Engineer: The target is an anti-sigma factor antagonist from Bacteroidales: MKVSLTTNDSKTTVRIEGRLDTVAANDLEQALSPVWEQSHPDLYLDCRDMEYISSSGLRVFLKLKKYVLAQNGRLEVSELQPMVKGVFEMTGFDKLLLS

The starting design is a 94-residue minibinder: GSDDEKYGAFFDPESPSGLPLFINRPELNEEVIKELKELVKKEVGKENVKADEDEMEYDGKKIRSLFFEINKELPPSKKEKIMKKIIKLIKKFQ

Structure prediction before any mutation:
């Protein structure tokens, strides 16, 4: 799993590539440290190359959504690969993250 | 309404080290959460599991989540057995 953050004009793009397993979820949460410092975060999660998401990965996405809501920010998520999209639909994360 | 059912359970069958479980369902309440915790602790040993609860308000609704982190490797047949028991328990409280 590879994660990268790029901030331009106060918009932060989080690119996630590969398998977001339990170990990778911890790495993702640590990489998101700059986000926890932002007021009114404006985030784009580029997950087009994310091939798998674990339950630990879903916990990180939940924490991120809760933070964005608390800070009156914005969270947008890219298109998802079919397996990952299925997990989001099963858990209701498609409605949480896409609205 | 029927849309409340979309916050179902996710069972992570591909985890190599355990049965990490993320349950995000409207029928989760204290009784169901307690029974789920006891079921998982009985199946894997209480020393091998950590259960975390989370709660948020979204779109005027309270959404509860339950996550299990299991730090013991389980054979695939054991994971499937536990998952079937969990599904049966959740359906009992629909």

How does it sit?

Analyst: Its strands lie against the target's helices. Binder F10 and F22 cover a hydrophobic patch including target L58, V87, T91 and F93, while M56 and Y58 reach target L96. Binder E14, D52 and D54 form salt bridges with target R19, R59 and K66. All structures and binding changes here are computed, not measured. The template is the best design so far, and swaps always name binder residues.

Engineer: Take F10A+S15E+Y58H. F10 covers that patch, S15 grazes target Y52, and Y58 meets target K65, L69, L96 and S99. Does this variant hold on more tightly?

Analyst: Seemingly not; its predicted grip stays similar. The pose shifts, A10 loses contact and H58 keeps only a hydrogen bond to target S99. New bonds, from E15 to target T22 and binder R25 to target M90, may compensate.

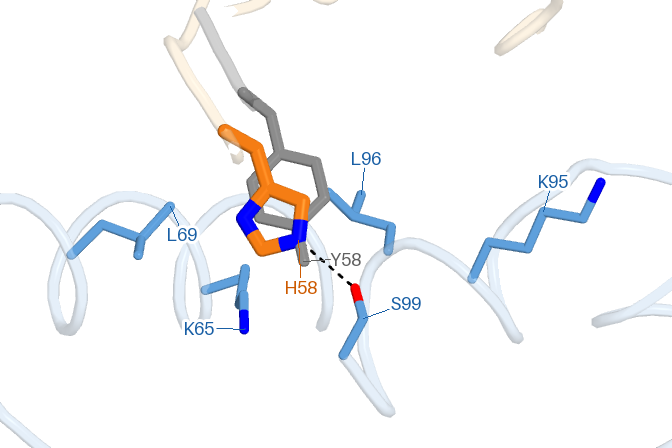
Y58H near target K65, L69, L96 and S99, with the old side chain gray, the new orange and target residues blue. Throughout, dashed lines are the polar contacts of just the one model drawn; the description keeps to bonds found in a majority of the models.

Engineer: In F10A+M56I+E69D, F10 goes again, M56 touches target L62, K66 and L96, and E69 has no steady partner. Is it a poorer binder than the template?

Analyst: No, it is predicted to be equivalent. A10 and I56 cover less surface, perhaps offset by a salt bridge from D69 to target R59.

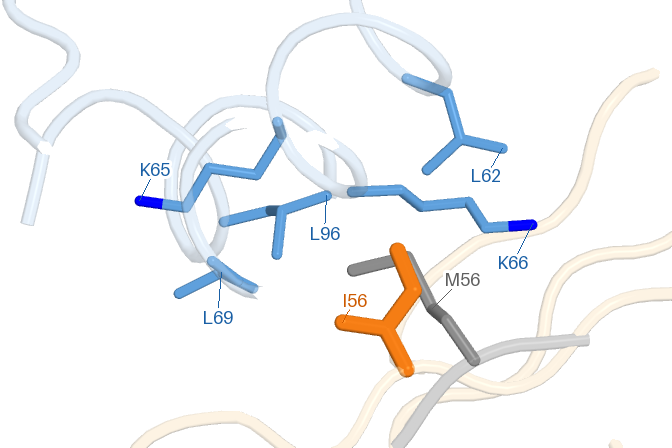
M56I near target L62, K66 and L96.

Engineer: K6A+F10L+D52N+E55P changes F10, the unengaged K6, D52 with its bridge to target R59, and E55, which brushes target K66. Does it impair binding?

Analyst: Yes, predicted binding is impaired, and no reliable pose emerges. Losing the charge or putting proline in a strand could hurt, but neither is isolated.

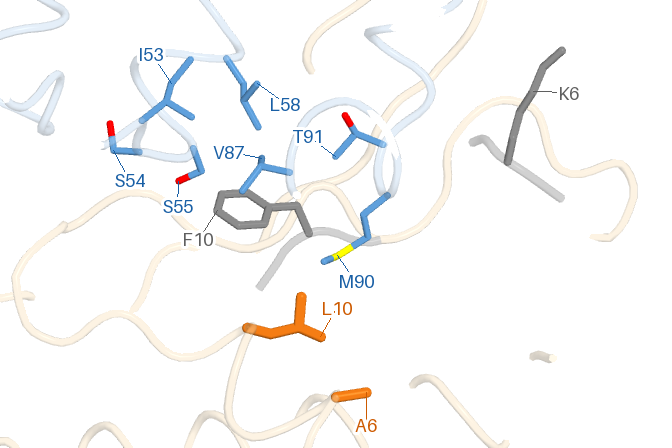
F10L and K6A laid onto the earlier pose, with target L58, V87, M90 and T91.

Engineer: F22V+M56I+D59E+I86V replaces M56 again and F22, which touches target L58, L62, T91 and F93; the other two lack steady contacts. Tell me plainly whether it helps or harms.

Analyst: It helps in the prediction and becomes the template. V22 loses its contacts, while I56 lies against target L62, K65, K66, L69 and L96. That broader packing may contribute, though M56I appeared earlier without a gain.

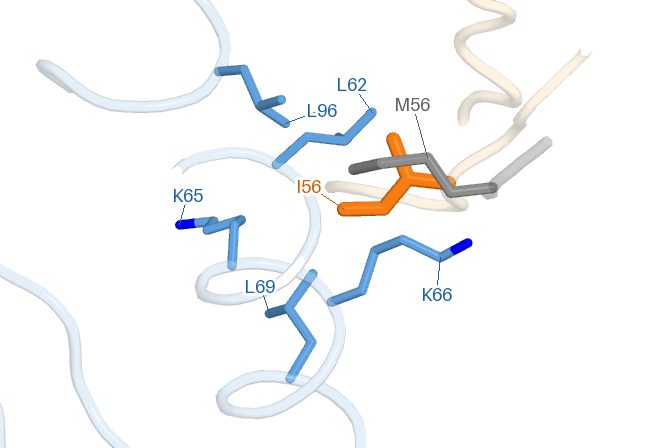
M56I with target L62, K65, K66, L69 and L96.

Engineer: Binder F67 rests on target R59 and L62. Will F67L let the binder engage more strongly?

Analyst: No, less strongly by prediction, with no dependable placement. Leucine is still hydrophobic, so the ring's size and flat face probably matter.

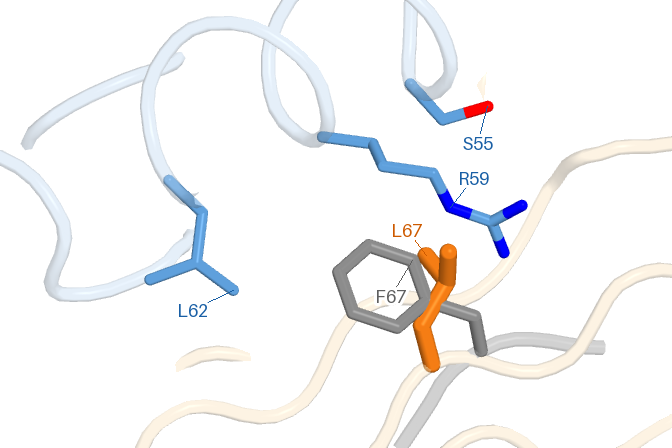
F67L beside target S55, R59 and L62.

Engineer: Binder R25 skims target E89 and G92. Does R25L hold on more tightly?

Analyst: Seemingly not; the modelled grip is similar. L25 has no lasting contact, suggesting the arginine contributes little.

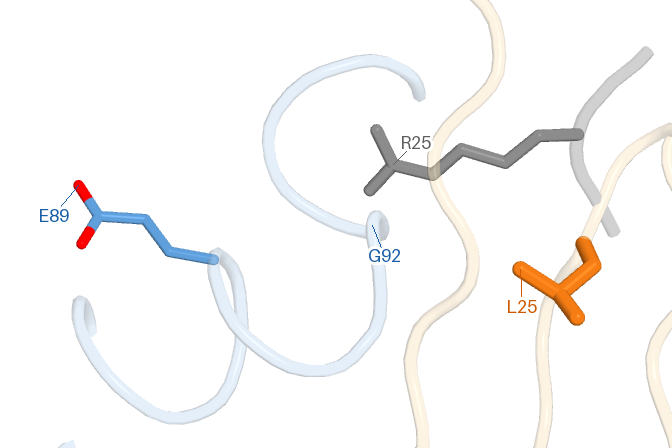
R25L near target E89 and G92.

Engineer: And R25K, keeping the charge near target E89: is that a poorer binder?

Analyst: No, a predicted equivalent. Lysine finds no steady partner either, so charge here seems unimportant.

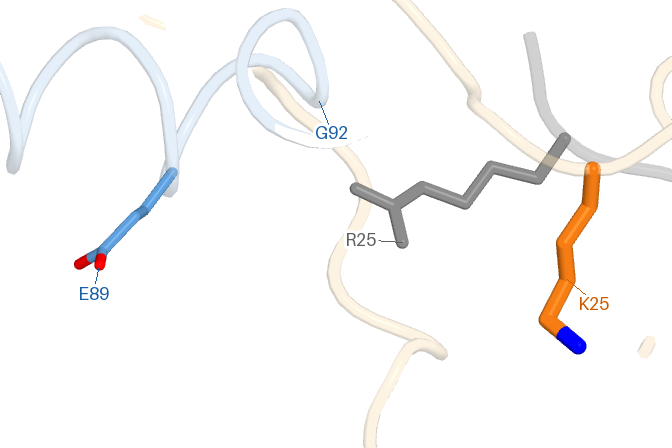
R25K near target E89 and G92.

Engineer: G8A+R25Y+Y58R changes R25 again, G8, whose backbone bonds to target M90, and Y58, on target K65, L69, L96 and S99. Does it impair binding?

Analyst: Yes, in the model, and the pose becomes uncertain. Arginine near target K65 may be repelled, or the loop may need glycine's flexibility.

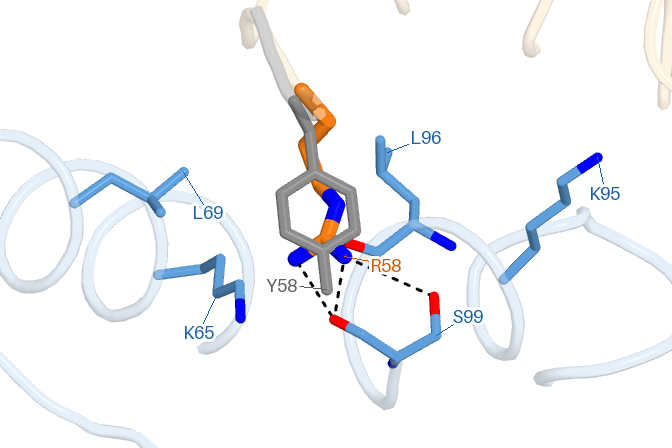
Y58R near target K65, L69, K95 and L96.

Engineer: Next is D4E+A9P+F10L+S65Q. D4 is unengaged, A9 grazes target M90, F10 touches target V87 and T91, and S65 grazes target L62. Help or harm?

Analyst: Neither, really, as predicted. The pose shifts, L10 disengages and binder G8 loses its bond. P9 on target M90 and Q65 on target L62 may balance that.

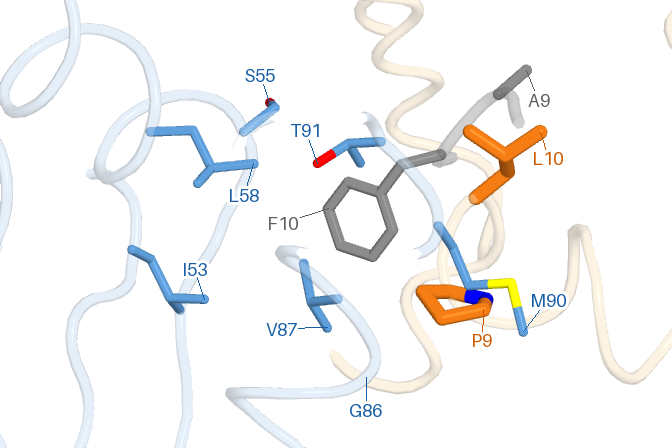
F10L and A9P near target V87, M90 and T91.

Engineer: A9W+F10M+E14W+I23M revisits A9 and F10, and replaces E14, bridged to target R19, and I23, on target T91, G92 and F93. Will it engage more strongly?

Analyst: No, about as strongly in the model. W9 finds no partner and M23 little, while M10 keeps target V87 and W14 leans on target R19. Position 10 appears fairly tolerant.

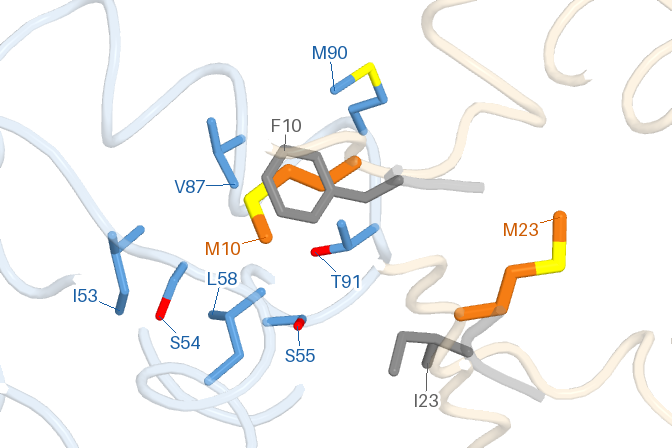
F10M and I23M with target V87, M90 and T91.

Engineer: E14F alone removes the bridge to target R19. Does it hold on more tightly?

Analyst: Seemingly not; the computed grip stays similar although F14 makes no steady contact. The bridge looks dispensable, as exposed ones often are.

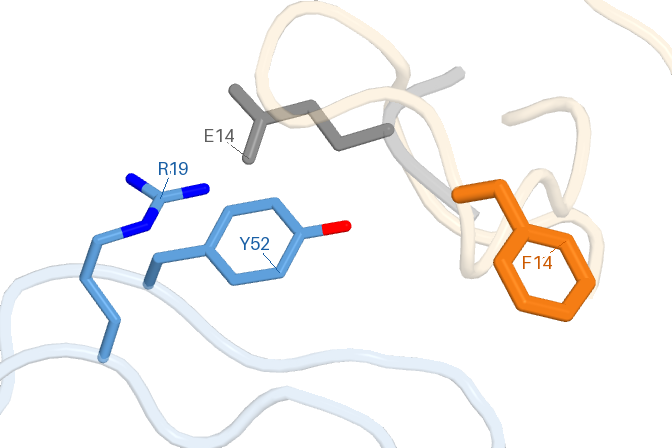
E14F near target R19 and Y52.

Engineer: In G8N+D54E+E55F+I63V, G8 bonds to target M90, D54 meets target L62 and K66, and E55 and I63 brush target K66 and L96 respectively. A poorer binder?

Analyst: Yes, predicted poorer, without a trustworthy pose. Both variants replacing G8 fare worse, but other swaps accompany each, so the cause stays open.

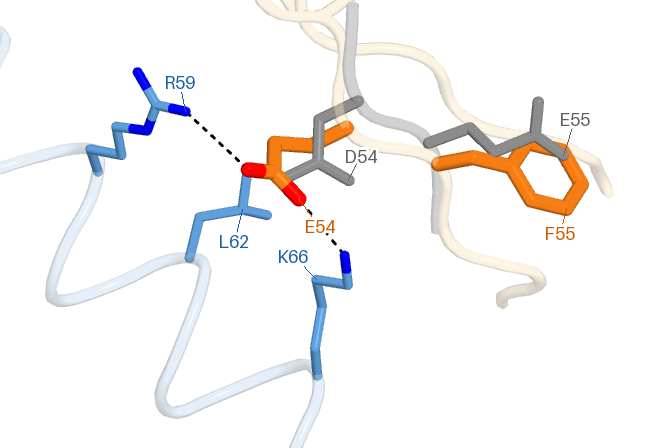
D54E and E55F near target R59, L62 and K66.

Engineer: D12L+Y58H+S65V replaces D12, hydrogen-bonded to target Y52; Y58, on target K65, L69, L96 and S99; and S65, grazing target L62. Does it impair binding?

Analyst: No, predicted binding improves greatly, making this the template. In a shifted pose, L12 covers target V87 and T91, V65 meets target L62 and F93, and H58 retains target L96. Binder P13 gains target M83, V87 and a backbone bond to Y52, while binder G8 and E14 lose their polar links. Burying hydrophobic surface plausibly drives the gain, though no swap is isolated.

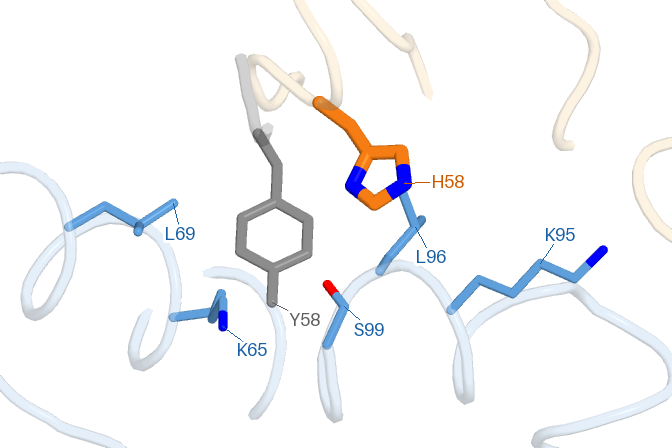
Y58H with target K65, L69, L96 and S99.

Engineer: Binder G18, in a loop, lightly touches target Y52. Does G18K help or harm?

Analyst: It harms predicted binding severely. K18 only skims target T22, binder P13 loses its bond to target Y52, and binder S17 leaves target D21. Glycine probably permits the loop shape those contacts need.

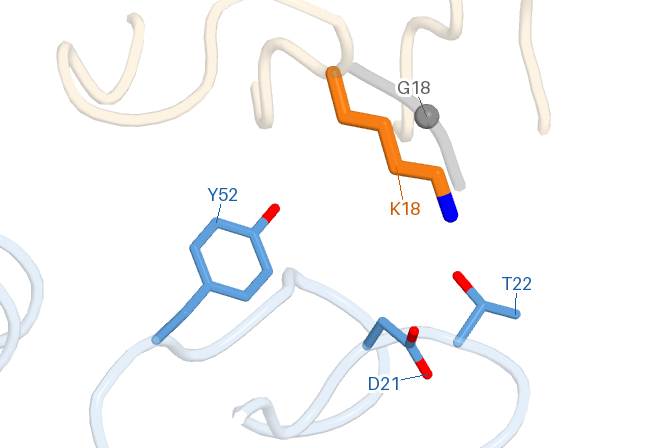
G18K near target D21, T22 and Y52.

Engineer: Binder E69 now hydrogen-bonds to target T22 and to S55's side chain and backbone. Will E69H engage more strongly?

Analyst: No, far less strongly in the prediction. H69 keeps target T22 but loses S55. A carboxylate likely suits the hydroxyl and backbone NH at this helix's start. The earlier, neutral variant with E69D kept the charge and had no such bonds to lose.

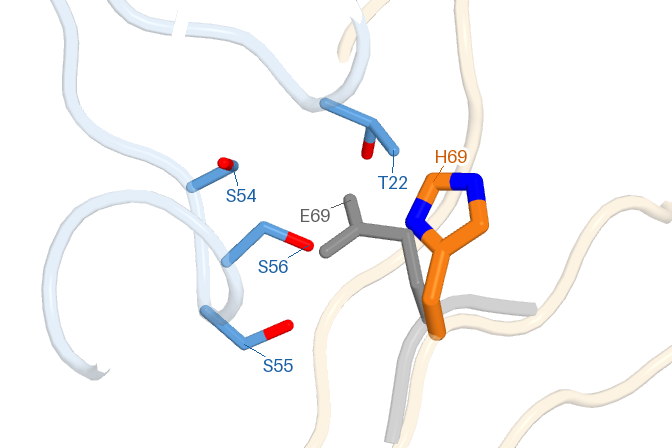
E69H beside target T22 and S55.

Engineer: K6L+E57V+H58Y+E69Y changes E69 again, the unengaged K6, E57, which grazes target L69, and H58, on target L96. Does it hold on more tightly?

Analyst: Seemingly not; its predicted grip loosens sharply, with no credible pose. Losing E69 may suffice, given the previous variant.

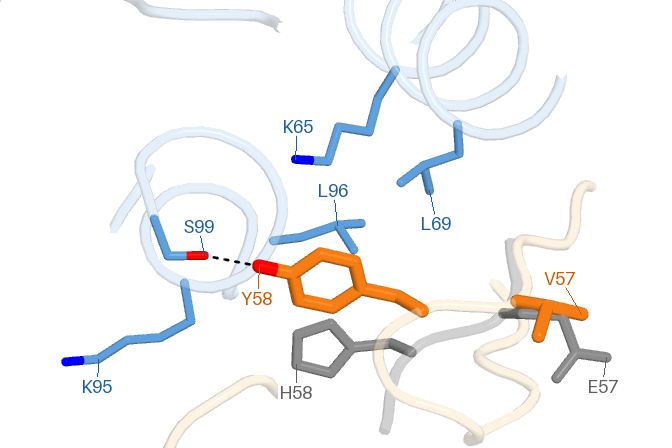
H58Y and E57V near target K65, L69 and L96.

Engineer: In F11H+I56K+F67R, F11 brushes target M90, I56 touches target L62, K65, K66 and L69, and F67 spans target S55, L58, R59, L62 and F93. Is it a poorer binder?

Analyst: Yes, predicted far poorer, and it cannot be placed reliably. Positive charges replace hydrophobic packing beside the target's lysines and arginine, which probably costs both burial and electrostatics.

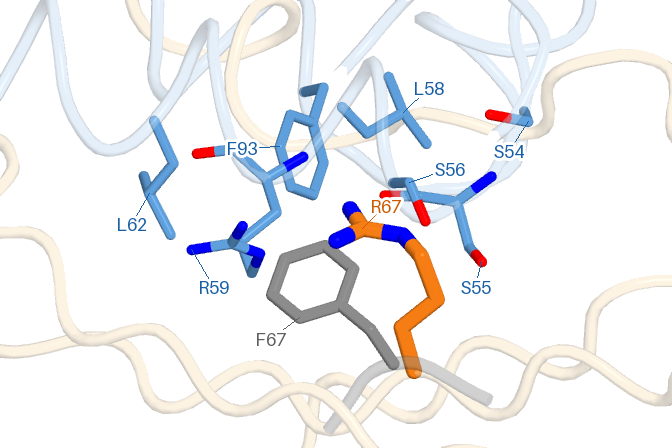
F67R laid onto the earlier pose, with target L58, R59, L62 and F93.

Engineer: V22F+D52S+E55D changes V22, on target S55; D52, on target R59; and E55, whose backbone bonds to target K66. Does it impair binding?

Analyst: Yes, badly, in the model. F22 reaches target T91 and F93, and D55 adds a bridge to target K66, but binder F68 and E69 lose backbone-mediated bonds to target S55. The restored ring may crowd this newer pose, and losing D52's charge could also count.

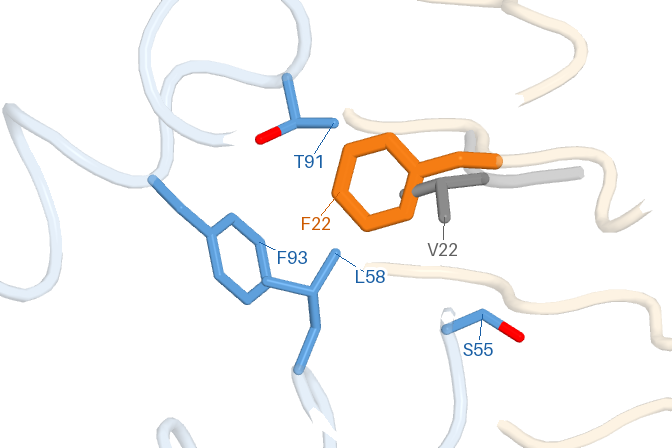
V22F with target S55, L58, T91 and F93.

Engineer: Binder N24 hydrogen-bonds to the backbone of target T91. Plainly, does N24V help or harm?

Analyst: It helps predicted binding and is carried forward. V24 only brushes target T91, F93 and L96, while binder I56 regains target L96. Valine may suit the strand and its hydrophobic surroundings, but the contacts don't fully explain the gain.

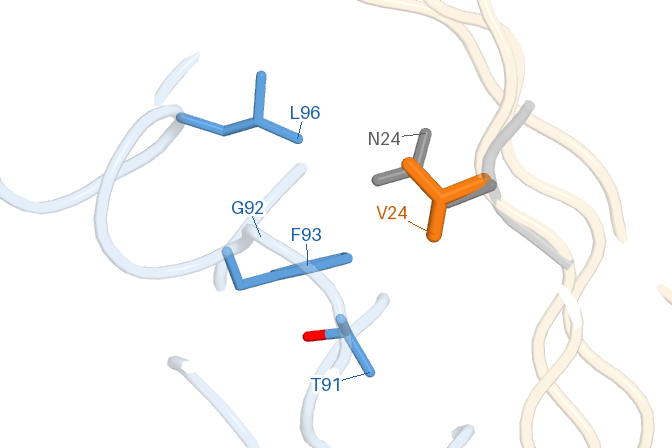
N24V near target T91, F93 and L96.

Engineer: Which design is best overall?

Analyst: That last one, carrying D12L+F22V+N24V+M56I+Y58H+D59E+S65V+I86V. It has a confidently modelled interface and is predicted to bind far better than the start: GSDDEKYGAFFLPESPSGLPLVIVRPELNEEVIKELKELVKKEVGKENVKADEDEIEHEGKKIRVLFFEINKELPPSKKEKIMKKVIKLIKKFQ

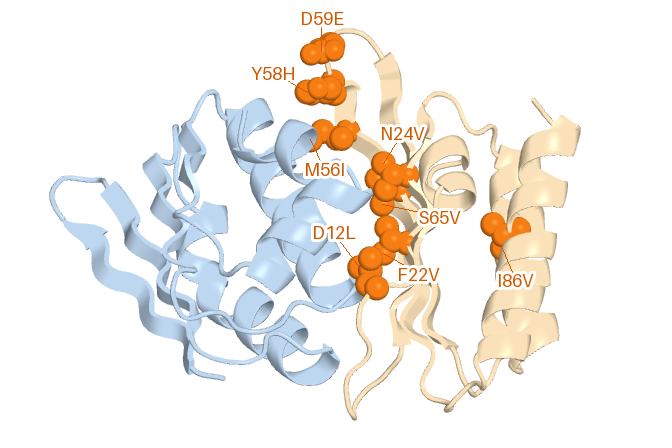
The final complex, target pale blue and binder pale orange, with side chains that differ from the start as orange spheres.

Engineer: So what does this target want?

Analyst: The predictions favor hydrophobic cover: binder L12 and P13 over target V87, I56 and V65 against target L62, and an aromatic F67 across target L58, R59, L62 and F93. Valine is preferred to asparagine at binder 24. Around that core they favor binder E69 bonding to target S55, with acidic D52 and D54 facing target R59 and K66, though those aspartates are never swapped alone. Binder 14 and 25 look tolerant in the earlier pose. The predictions argue against shrinking F67, replacing G18 or E69 with bulky residues, and putting positive charge at binder 56 and 67.